Interviewer: The target is pullulanase, a starch-debranching enzyme, from Paenibacillus; the stretch used may be one domain of it. The binder is an antibody Fv, with a heavy chain (HC) and a light chain (LC).
Target sequence: MEFDYCELELHEPSGLLQISVGCRFVDEPNELYVIVLDAGEDGAVNRLQLMFNGMDCRYAFKAEESEAVLQYVRTSIAETEYASWFKNSLIYYDDNKK
Starting HC and LC: VH: DVQLQESGPGLVKPSQSLSLTCSVTGYSIAGARFWNWIRQFPGNKLEWMGYIFNRRVIYYNPSLKNRVSITRDTSKNQFFLKLNSVTAEDTARYYCTRLYNGADYWGQGTLVTVSA VL: DIVMTQSQKFMSTSVGDRVSITCKASQNVGNYLAWYQQKPGQSPKLLIYSATDRHTGVPDRFTGSGSGTDFTLTINNMKSEDLADYFCQQYRSTPLTFGAGTKLELK
How does the starting design sit?

Designer: Mostly on its HC, in the predicted complex. CDR-H1 and CDR-H2 lie along target strands, where HC R55 and R56 form salt bridges with the target's E7, and HC A32 touches its V36. HC F34 rests against M51 and G54 of the target, beside HC Y100, which hydrogen-bonds to Q49 and D56. The LC covers the loop around target M55 with Y32 and Y91, while LC R92 pairs with target E31. Numbers run straight along each chain. Structures and outcomes alike are computed, not measured: each effect comes from comparing a structure prediction model's interface scores. A step that scores above the parent sequence replaces it; otherwise the parent sequence stays.

Interviewer: The first step is HC A30T + LC Y32N, in CDR-H1 and CDR-L1. What happens?

Designer: It scores about level with the parent sequence, which stays. HC T30 still touches target E9 and adds a backbone hydrogen bond to Q18. LC N32 loses F52 and keeps only a slight contact with M55, and HC T74 loses its hydrogen bond to E9. Gains and losses may simply offset.

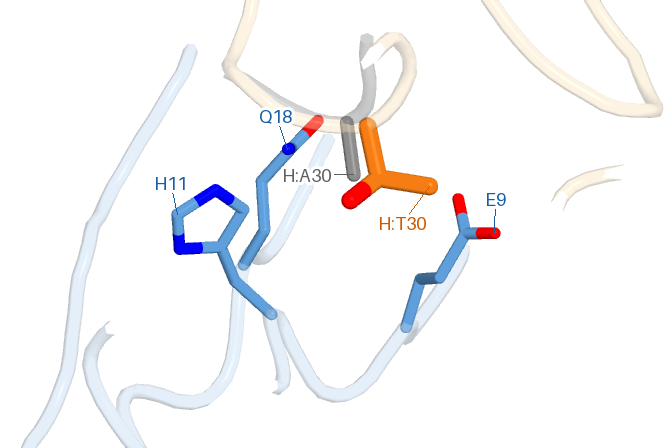
HC A30T near target E9, H11 and Q18, with the old side chain in gray, the new one in orange and target residues in blue. Each close-up shows one of several predicted models, with close polar atoms joined by dashes; the text counts only contacts that most of the models share.

Interviewer: Next, HC F34K + HC L99I + LC Y32G + LC R92K, spread over four loops?

Designer: Predicted affinity falls far below the parent sequence, which is kept. The model offers no pose to trust, so the new contacts can't be read. HC F34 sat against target M51 and G54, and a charged lysine probably suits that spot poorly. With four mutations together, though, no single one can be blamed.

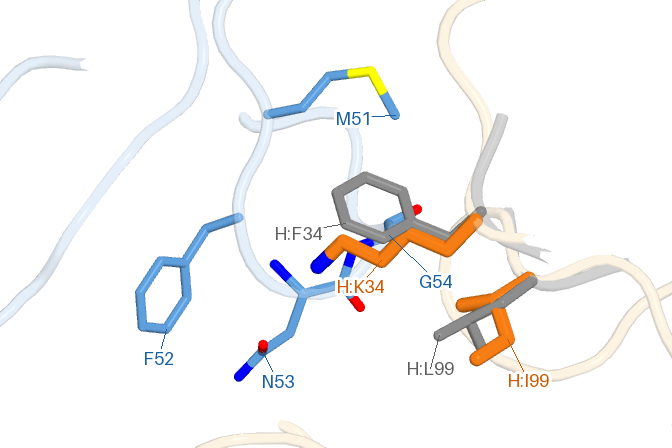
HC F34K + HC L99I near target M51, F52, N53 and G54, with the variant laid onto the earlier design's pose.

Interviewer: How does HC S28V + HC L99W fare, with one mutation in CDR-H1 and one in CDR-H3?

Designer: It is computed to be highly unfavorable, and the parent sequence holds. HC V28 still touches target H11 and reaches P13, but loses the serine's hydrogen bond to H11. HC W99 keeps G54 and even gains a hydrogen bond to the backbone of N53. Elsewhere, HC A32 loses V36 and HC T74 loses E9. These contacts don't explain so large a drop.

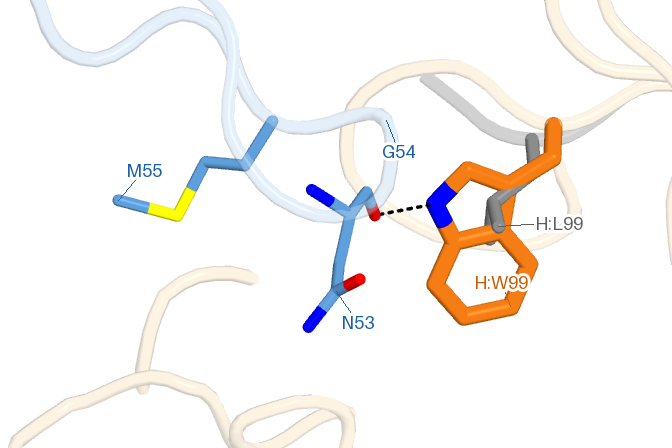
HC L99W near target N53, G54 and M55.

Interviewer: And HC R56G + HC V57T, neighbors in CDR-H2?

Designer: Far below the parent sequence again, so neither is carried forward. HC R56 touched target Y5 and formed a salt bridge with E7; glycine, with no side chain to offer, makes no lasting contact. HC T57 leaves Y5 for R58 as the whole pose shifts, and LC D53 loses its salt bridge with R58. Losing the arginine's charge is a plausible cause, but the pair isn't separated.

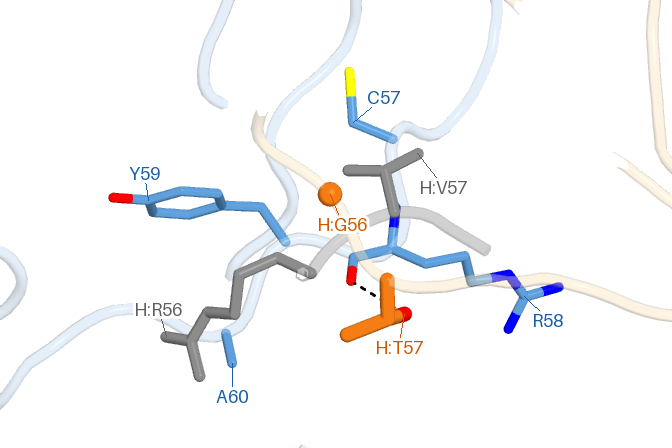
HC R56G + HC V57T near target C57, R58, Y59 and A60, with the old binder laid onto the new pose.

Interviewer: The next step takes HC F34L + HC Y100L + LC N31V + LC D53P. Better or worse?

Designer: Much worse: a large loss of affinity is expected, and the parent sequence remains. Again the binder isn't placed reliably. HC Y100 had hydrogen bonds to target Q49 and D56, and LC D53 a salt bridge with R58. Neither leucine nor proline has a side chain that can replace those, which may contribute.

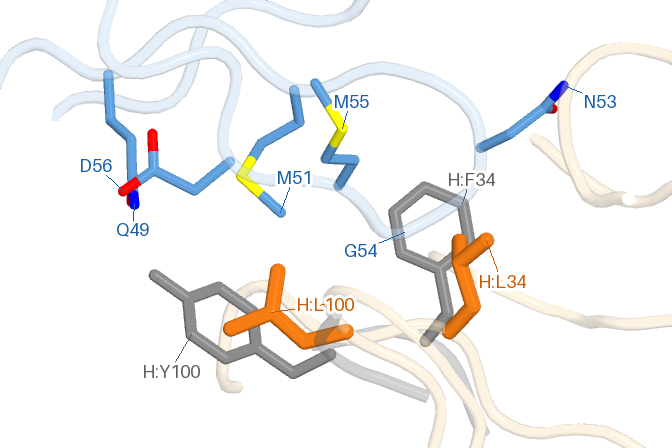
HC F34L + HC Y100L near target Q49, M51, N53, G54, M55 and D56.

Interviewer: What about LC Y91D + LC R92E, side by side in CDR-L3?

Designer: This one scores below the parent sequence, plainly though not drastically, and is dropped. Both positions keep their hydrogen bonds to target N53, which come from the LC backbone. What goes is the tyrosine's contact with M55 and the arginine's salt bridge with E31. Placing negative charge near an acidic residue is a likely handicap.

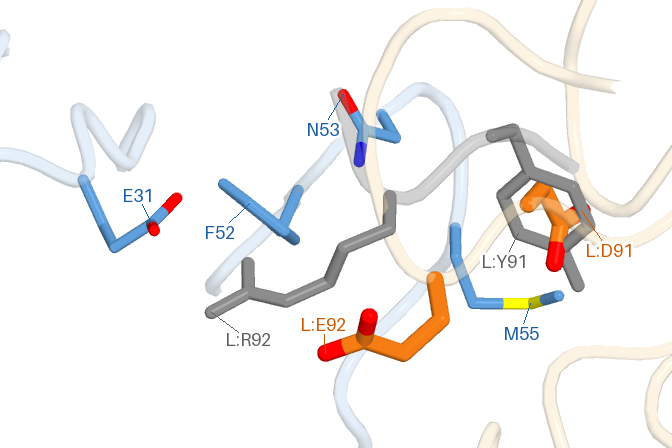
LC Y91D + LC R92E near target E31, F52, N53 and M55.

Interviewer: Then HC Y51L + HC R55K + HC Y100F + LC S50A?

Designer: Predicted affinity falls sharply, so the parent sequence stands, and the predicted pose is too uncertain to interpret. HC Y51 and Y100 both used hydrogen bonds, to target N53 and to Q49 and D56; leucine and phenylalanine lack the hydroxyl, a possible factor. HC K55 keeps the positive charge that faced E7, so lost charge can't be the story there.

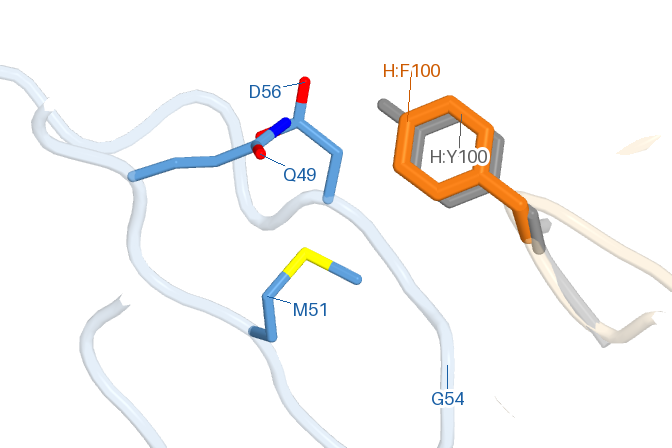
HC Y100F near target Q49, M51, G54 and D56.

Interviewer: HC F34I + LC N31Y returns to HC position 34. Does it help?

Designer: No, it is computed to be unfavorable, and the parent sequence is unchanged. HC I34 loses target M51, though it holds G54 and adds N53. LC Y31 gains a fuller contact with M55, while HC R55 and HC Y100 lose some of theirs with E7 and D56. The smaller, non-aromatic side chain probably covers less of the surface.

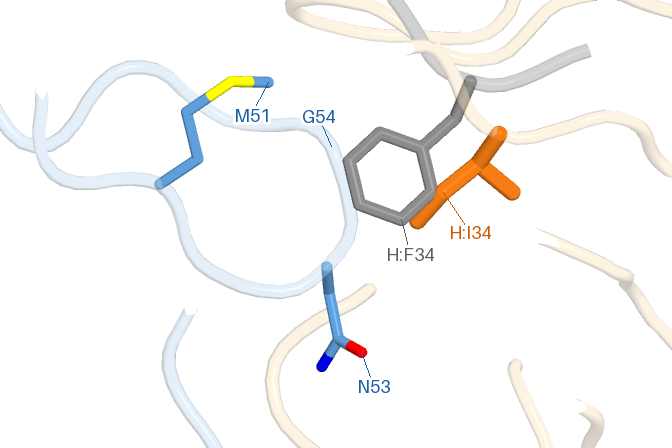
HC F34I near target M51, N53 and G54.

Interviewer: Now HC A32R + LC Y91L, in CDR-H1 and CDR-L3?

Designer: Scores above the parent sequence, so both mutations are carried forward. HC R32 gives up the alanine's touch on target V36 and forms a salt bridge with D38. LC L91 keeps both the backbone hydrogen bond to N53 and the contact with M55. The new pairing of opposite charges is the visible gain, although the two mutations arrive together.

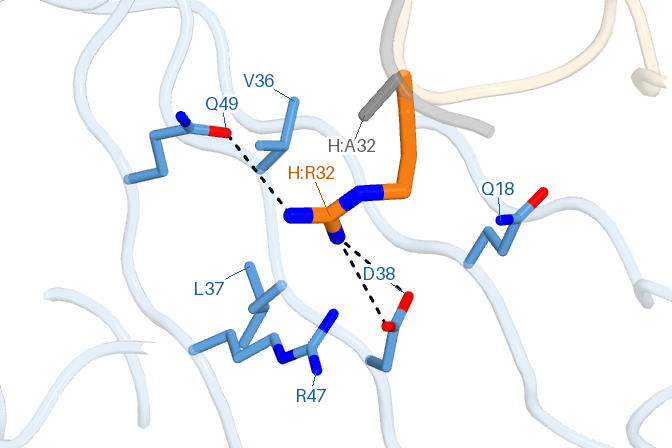
HC A32R near target Q18, V36, L37, D38, R47 and Q49.

Interviewer: On that new parent sequence, HC S28Y + HC R32L + HC Y51H + HC N101M?

Designer: It lands far below, and the parent sequence is retained. HC L32 lies against target Q18 and V36 but, being uncharged, cannot pair with D38. HC H51 loses the hydrogen bond to N53, and HC M101 drops the one to the backbone of D56. HC Y28 does gain contact with H11 and P13. Lost polar bonds probably matter, without showing which mutation weighs most.

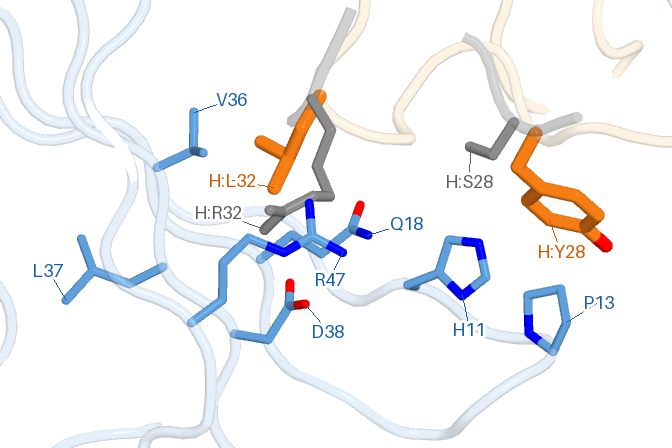
HC S28Y + HC R32L near target H11, P13, Q18, V36, L37, D38 and R47.

Interviewer: Next comes HC F34W + HC V57T + HC A103L + LC D53S.

Designer: The set is expected to enhance affinity, and all of it enters the parent sequence. HC W34 keeps target M51 and G54 and adds V34, as a larger aromatic might. HC T57 swaps its contact with Y5 for a hydrogen bond, and LC S53 replaces a salt bridge with R58 by a hydrogen bond. HC L103 touches nothing steadily. HC R32 also gains hydrogen bonds to the backbones of I19 and L37, while HC R72 loses its salt bridge with E9. Credit can't be divided.

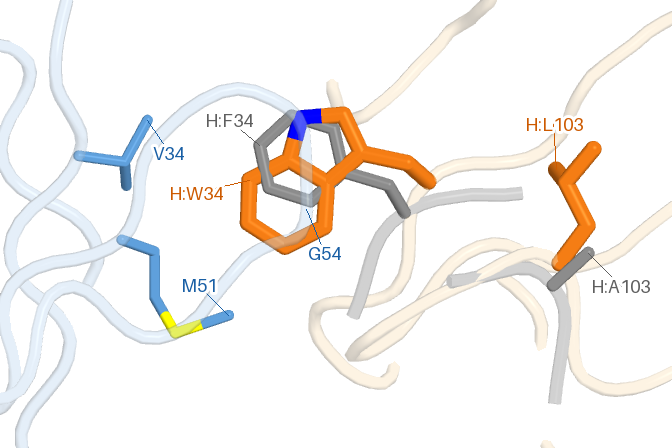
HC F34W + HC A103L near target V34, M51 and G54.

Interviewer: HC Y51H + HC F53S + HC Y59R + LC T94S is next, mostly in CDR-H2. The result?

Designer: Strongly unfavorable by the computation; the parent sequence stays. No dependable pose emerges. HC F53 lay against target S20 and V34, and HC Y59 against L32. A small polar serine and a charged arginine are likely poorer matches for those nonpolar contacts, but the four changes are not isolated.

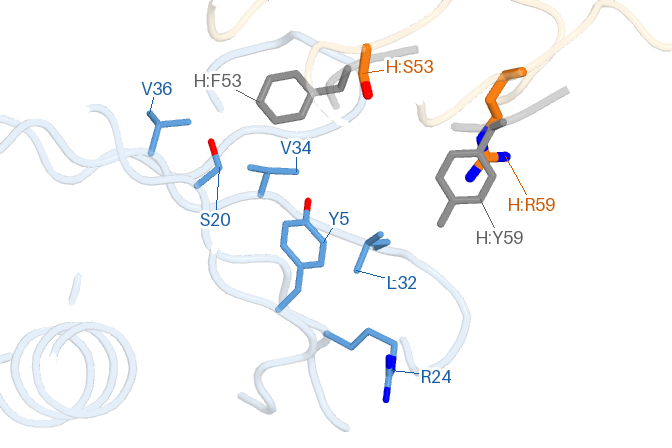
HC F53S + HC Y59R near target Y5, S20, R24, L32, V34 and V36.

Interviewer: And HC A30T + HC R55E + LC Y32H + LC R92H?

Designer: Predicted affinity rises, and the four mutations join the parent sequence. HC T30 hydrogen-bonds to target E9. LC H32 keeps M55 but loses F52, and LC H92 trades a salt bridge with E28 for a backbone hydrogen bond to N53. The surprise is HC E55, which gives up a salt bridge and sits near E7 with like charge. HC N54 now hydrogen-bonds to E7, perhaps in partial compensation, but the contacts don't clearly explain the gain.

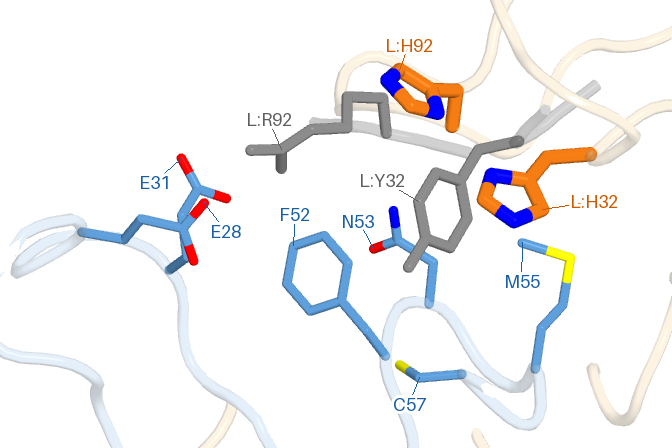
LC Y32H + LC R92H near target E28, E31, F52, N53, M55 and C57.

Interviewer: From there, HC R32K + HC L99N + HC Y100L + LC L91I?

Designer: That scores below the parent sequence, which is kept. HC K32 holds nearly all the arginine's contacts, including the salt bridge with target D38. HC L100 loses the tyrosine's hydrogen bond to R47 and most of its hold on M51. HC N99 exchanges nonpolar contact for a hydrogen bond to the backbone of N53, and LC I91 loses its backbone bond there. The losses outside position 32 look the likelier cause.

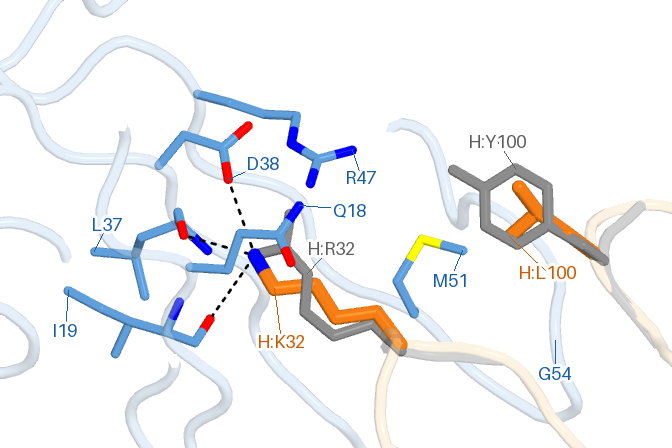
HC R32K + HC Y100L near target Q18, I19, L37, D38, R47, M51 and G54.

Interviewer: What does HC F53L + HC L99I do?

Designer: It is expected to reduce affinity, so the parent sequence is untouched. HC L53 keeps target V34 but loses S20; HC I99 keeps G54 but loses N53. HC N54 also loses its hydrogen bond to E7. Even nonpolar replacements seem to fit less well here, though which matters more is open.

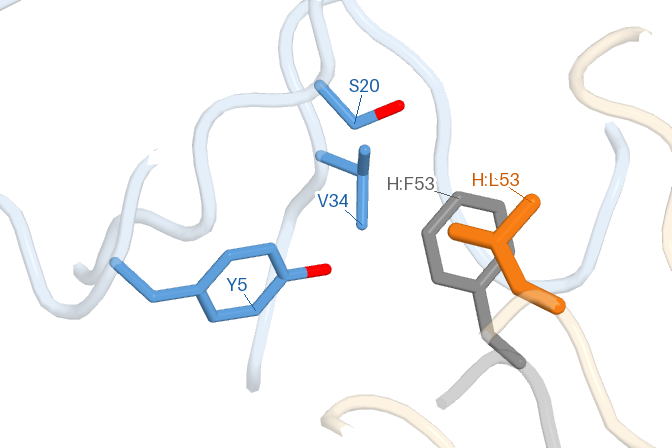
HC F53L near target Y5, S20 and V34.

Interviewer: HC R32A + HC T57V + HC Y59F + HC L99Q: what is the verdict?

Designer: Below the parent sequence, and not adopted. HC A32 retains only target V36, losing the salt bridge with D38. HC V57 loses its hydrogen bond to Y5, and HC F59 those to the backbones of N30 and L32. HC Q99 gains one to the backbone of N53. Overall, the lost polar contacts probably outweigh the gains.

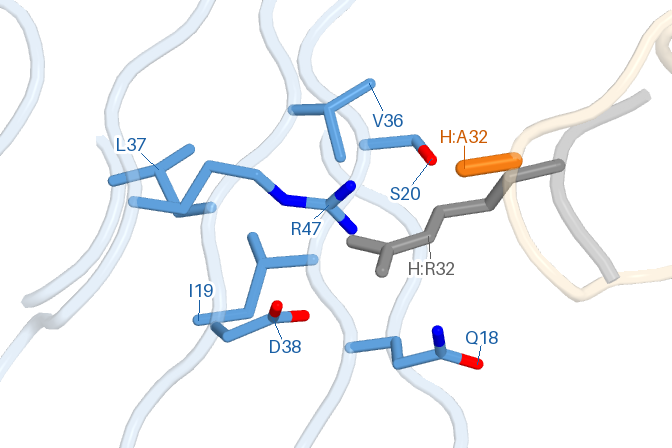
HC R32A near target Q18, I19, S20, V36, L37, D38 and R47.

Interviewer: HC N54L + HC T57M stays within CDR-H2. Which way does it go?

Designer: Sharply down in predicted affinity; the parent sequence remains. HC L54 still touches target E7 but loses hydrogen bonds to both Y5 and E7. HC M57 exchanges its bond to Y5 for contact with L32 and V34. HC R56 regains a salt bridge with E7, evidently not enough. Nonpolar side chains can't supply the missing hydrogen bonds, a reasonable explanation for the pair.

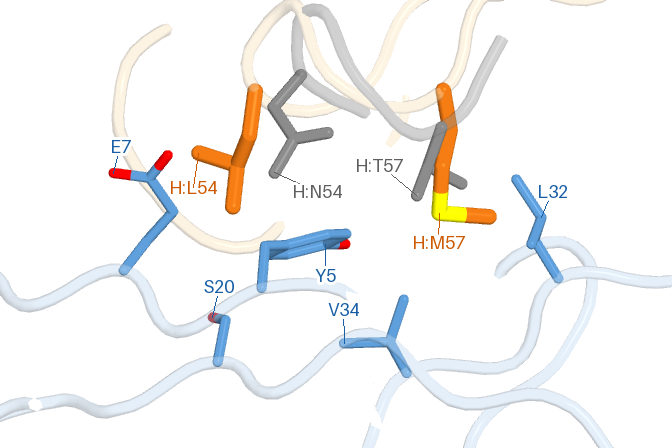
HC N54L + HC T57M near target Y5, E7, S20, L32 and V34.

Interviewer: And HC R32T + HC W34I + HC Y51H + LC H92W?

Designer: It scores far below the parent sequence and is set aside. The pose can't be trusted. The replaced residues included HC R32, paired with target D38, and HC W34, lying against V34, M51 and G54. Threonine has no charge and isoleucine is smaller and not aromatic, so both may hurt, but nothing separates them from the other two.

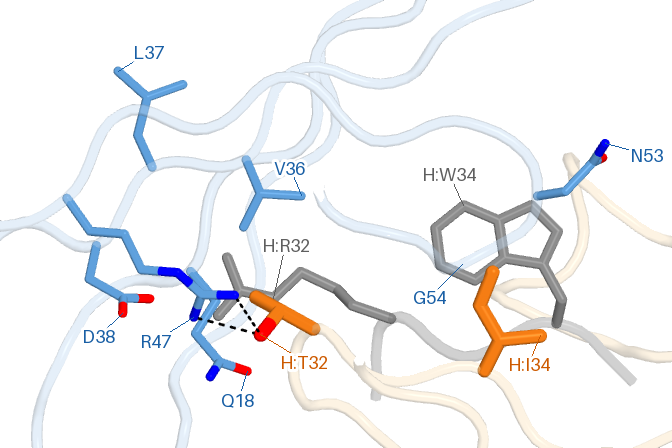
HC R32T + HC W34I near target Q18, V36, L37, D38, R47, N53 and G54.

Interviewer: Which design ends up best?

Designer: The parent sequence formed when HC A30T + HC R55E + LC Y32H + LC R92H joined the earlier gains. It is predicted to be far better than the starting design, with a confidently modelled interface. Whether it really binds is unknown.
Final HC and LC: VH: DVQLQESGPGLVKPSQSLSLTCSVTGYSITGRRWWNWIRQFPGNKLEWMGYIFNERTIYYNPSLKNRVSITRDTSKNQFFLKLNSVTAEDTARYYCTRLYNGLDYWGQGTLVTVSA VL: DIVMTQSQKFMSTSVGDRVSITCKASQNVGNHLAWYQQKPGQSPKLLIYSATSRHTGVPDRFTGSGSGTDFTLTINNMKSEDLADYFCQQLHSTPLTFGAGTKLELK

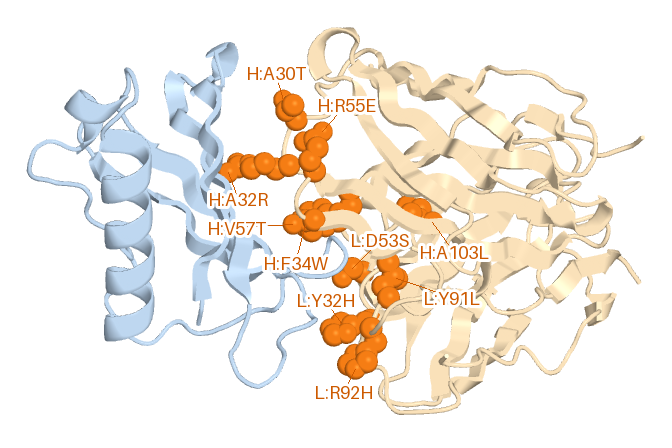
The whole final complex, with the target in pale blue, the binder in pale orange and the side chains that differ from the start as orange spheres.

Interviewer: So what does this target want from a binder?

Designer: The predictions favor a positive side chain at HC 32, facing target D38. Arginine arrives in a gain, every uncharged replacement sits in a losing set, and lysine keeps the salt bridge. At HC 34 they favor a broad aromatic, tryptophan above all, against V34, M51 and G54; lysine, leucine and isoleucine all appear in losing steps.

In CDR-H2, keep hydrogen-bonding side chains at HC Y51, N54 and Y59, and phenylalanine at HC 53. Threonine at HC 57 suits Y5 in the winning background, though it also appears in a losing pair. Keep HC R56 too, since its only replacement, glycine, comes with a large loss. HC 55 stays puzzling: glutamate arrives in a gain despite facing E7, so it is no general rule.

In CDR-H3, leave HC L99 and Y100 alone, as every replacement tried there sits in a losing set. On the LC, leucine at 91 and histidine at 32 and 92 are favored around M55 and N53, while acidic residues at 91 and 92 are best avoided. Most of these mutations were tested in groups, so each preference is a lead to test singly, not a settled rule.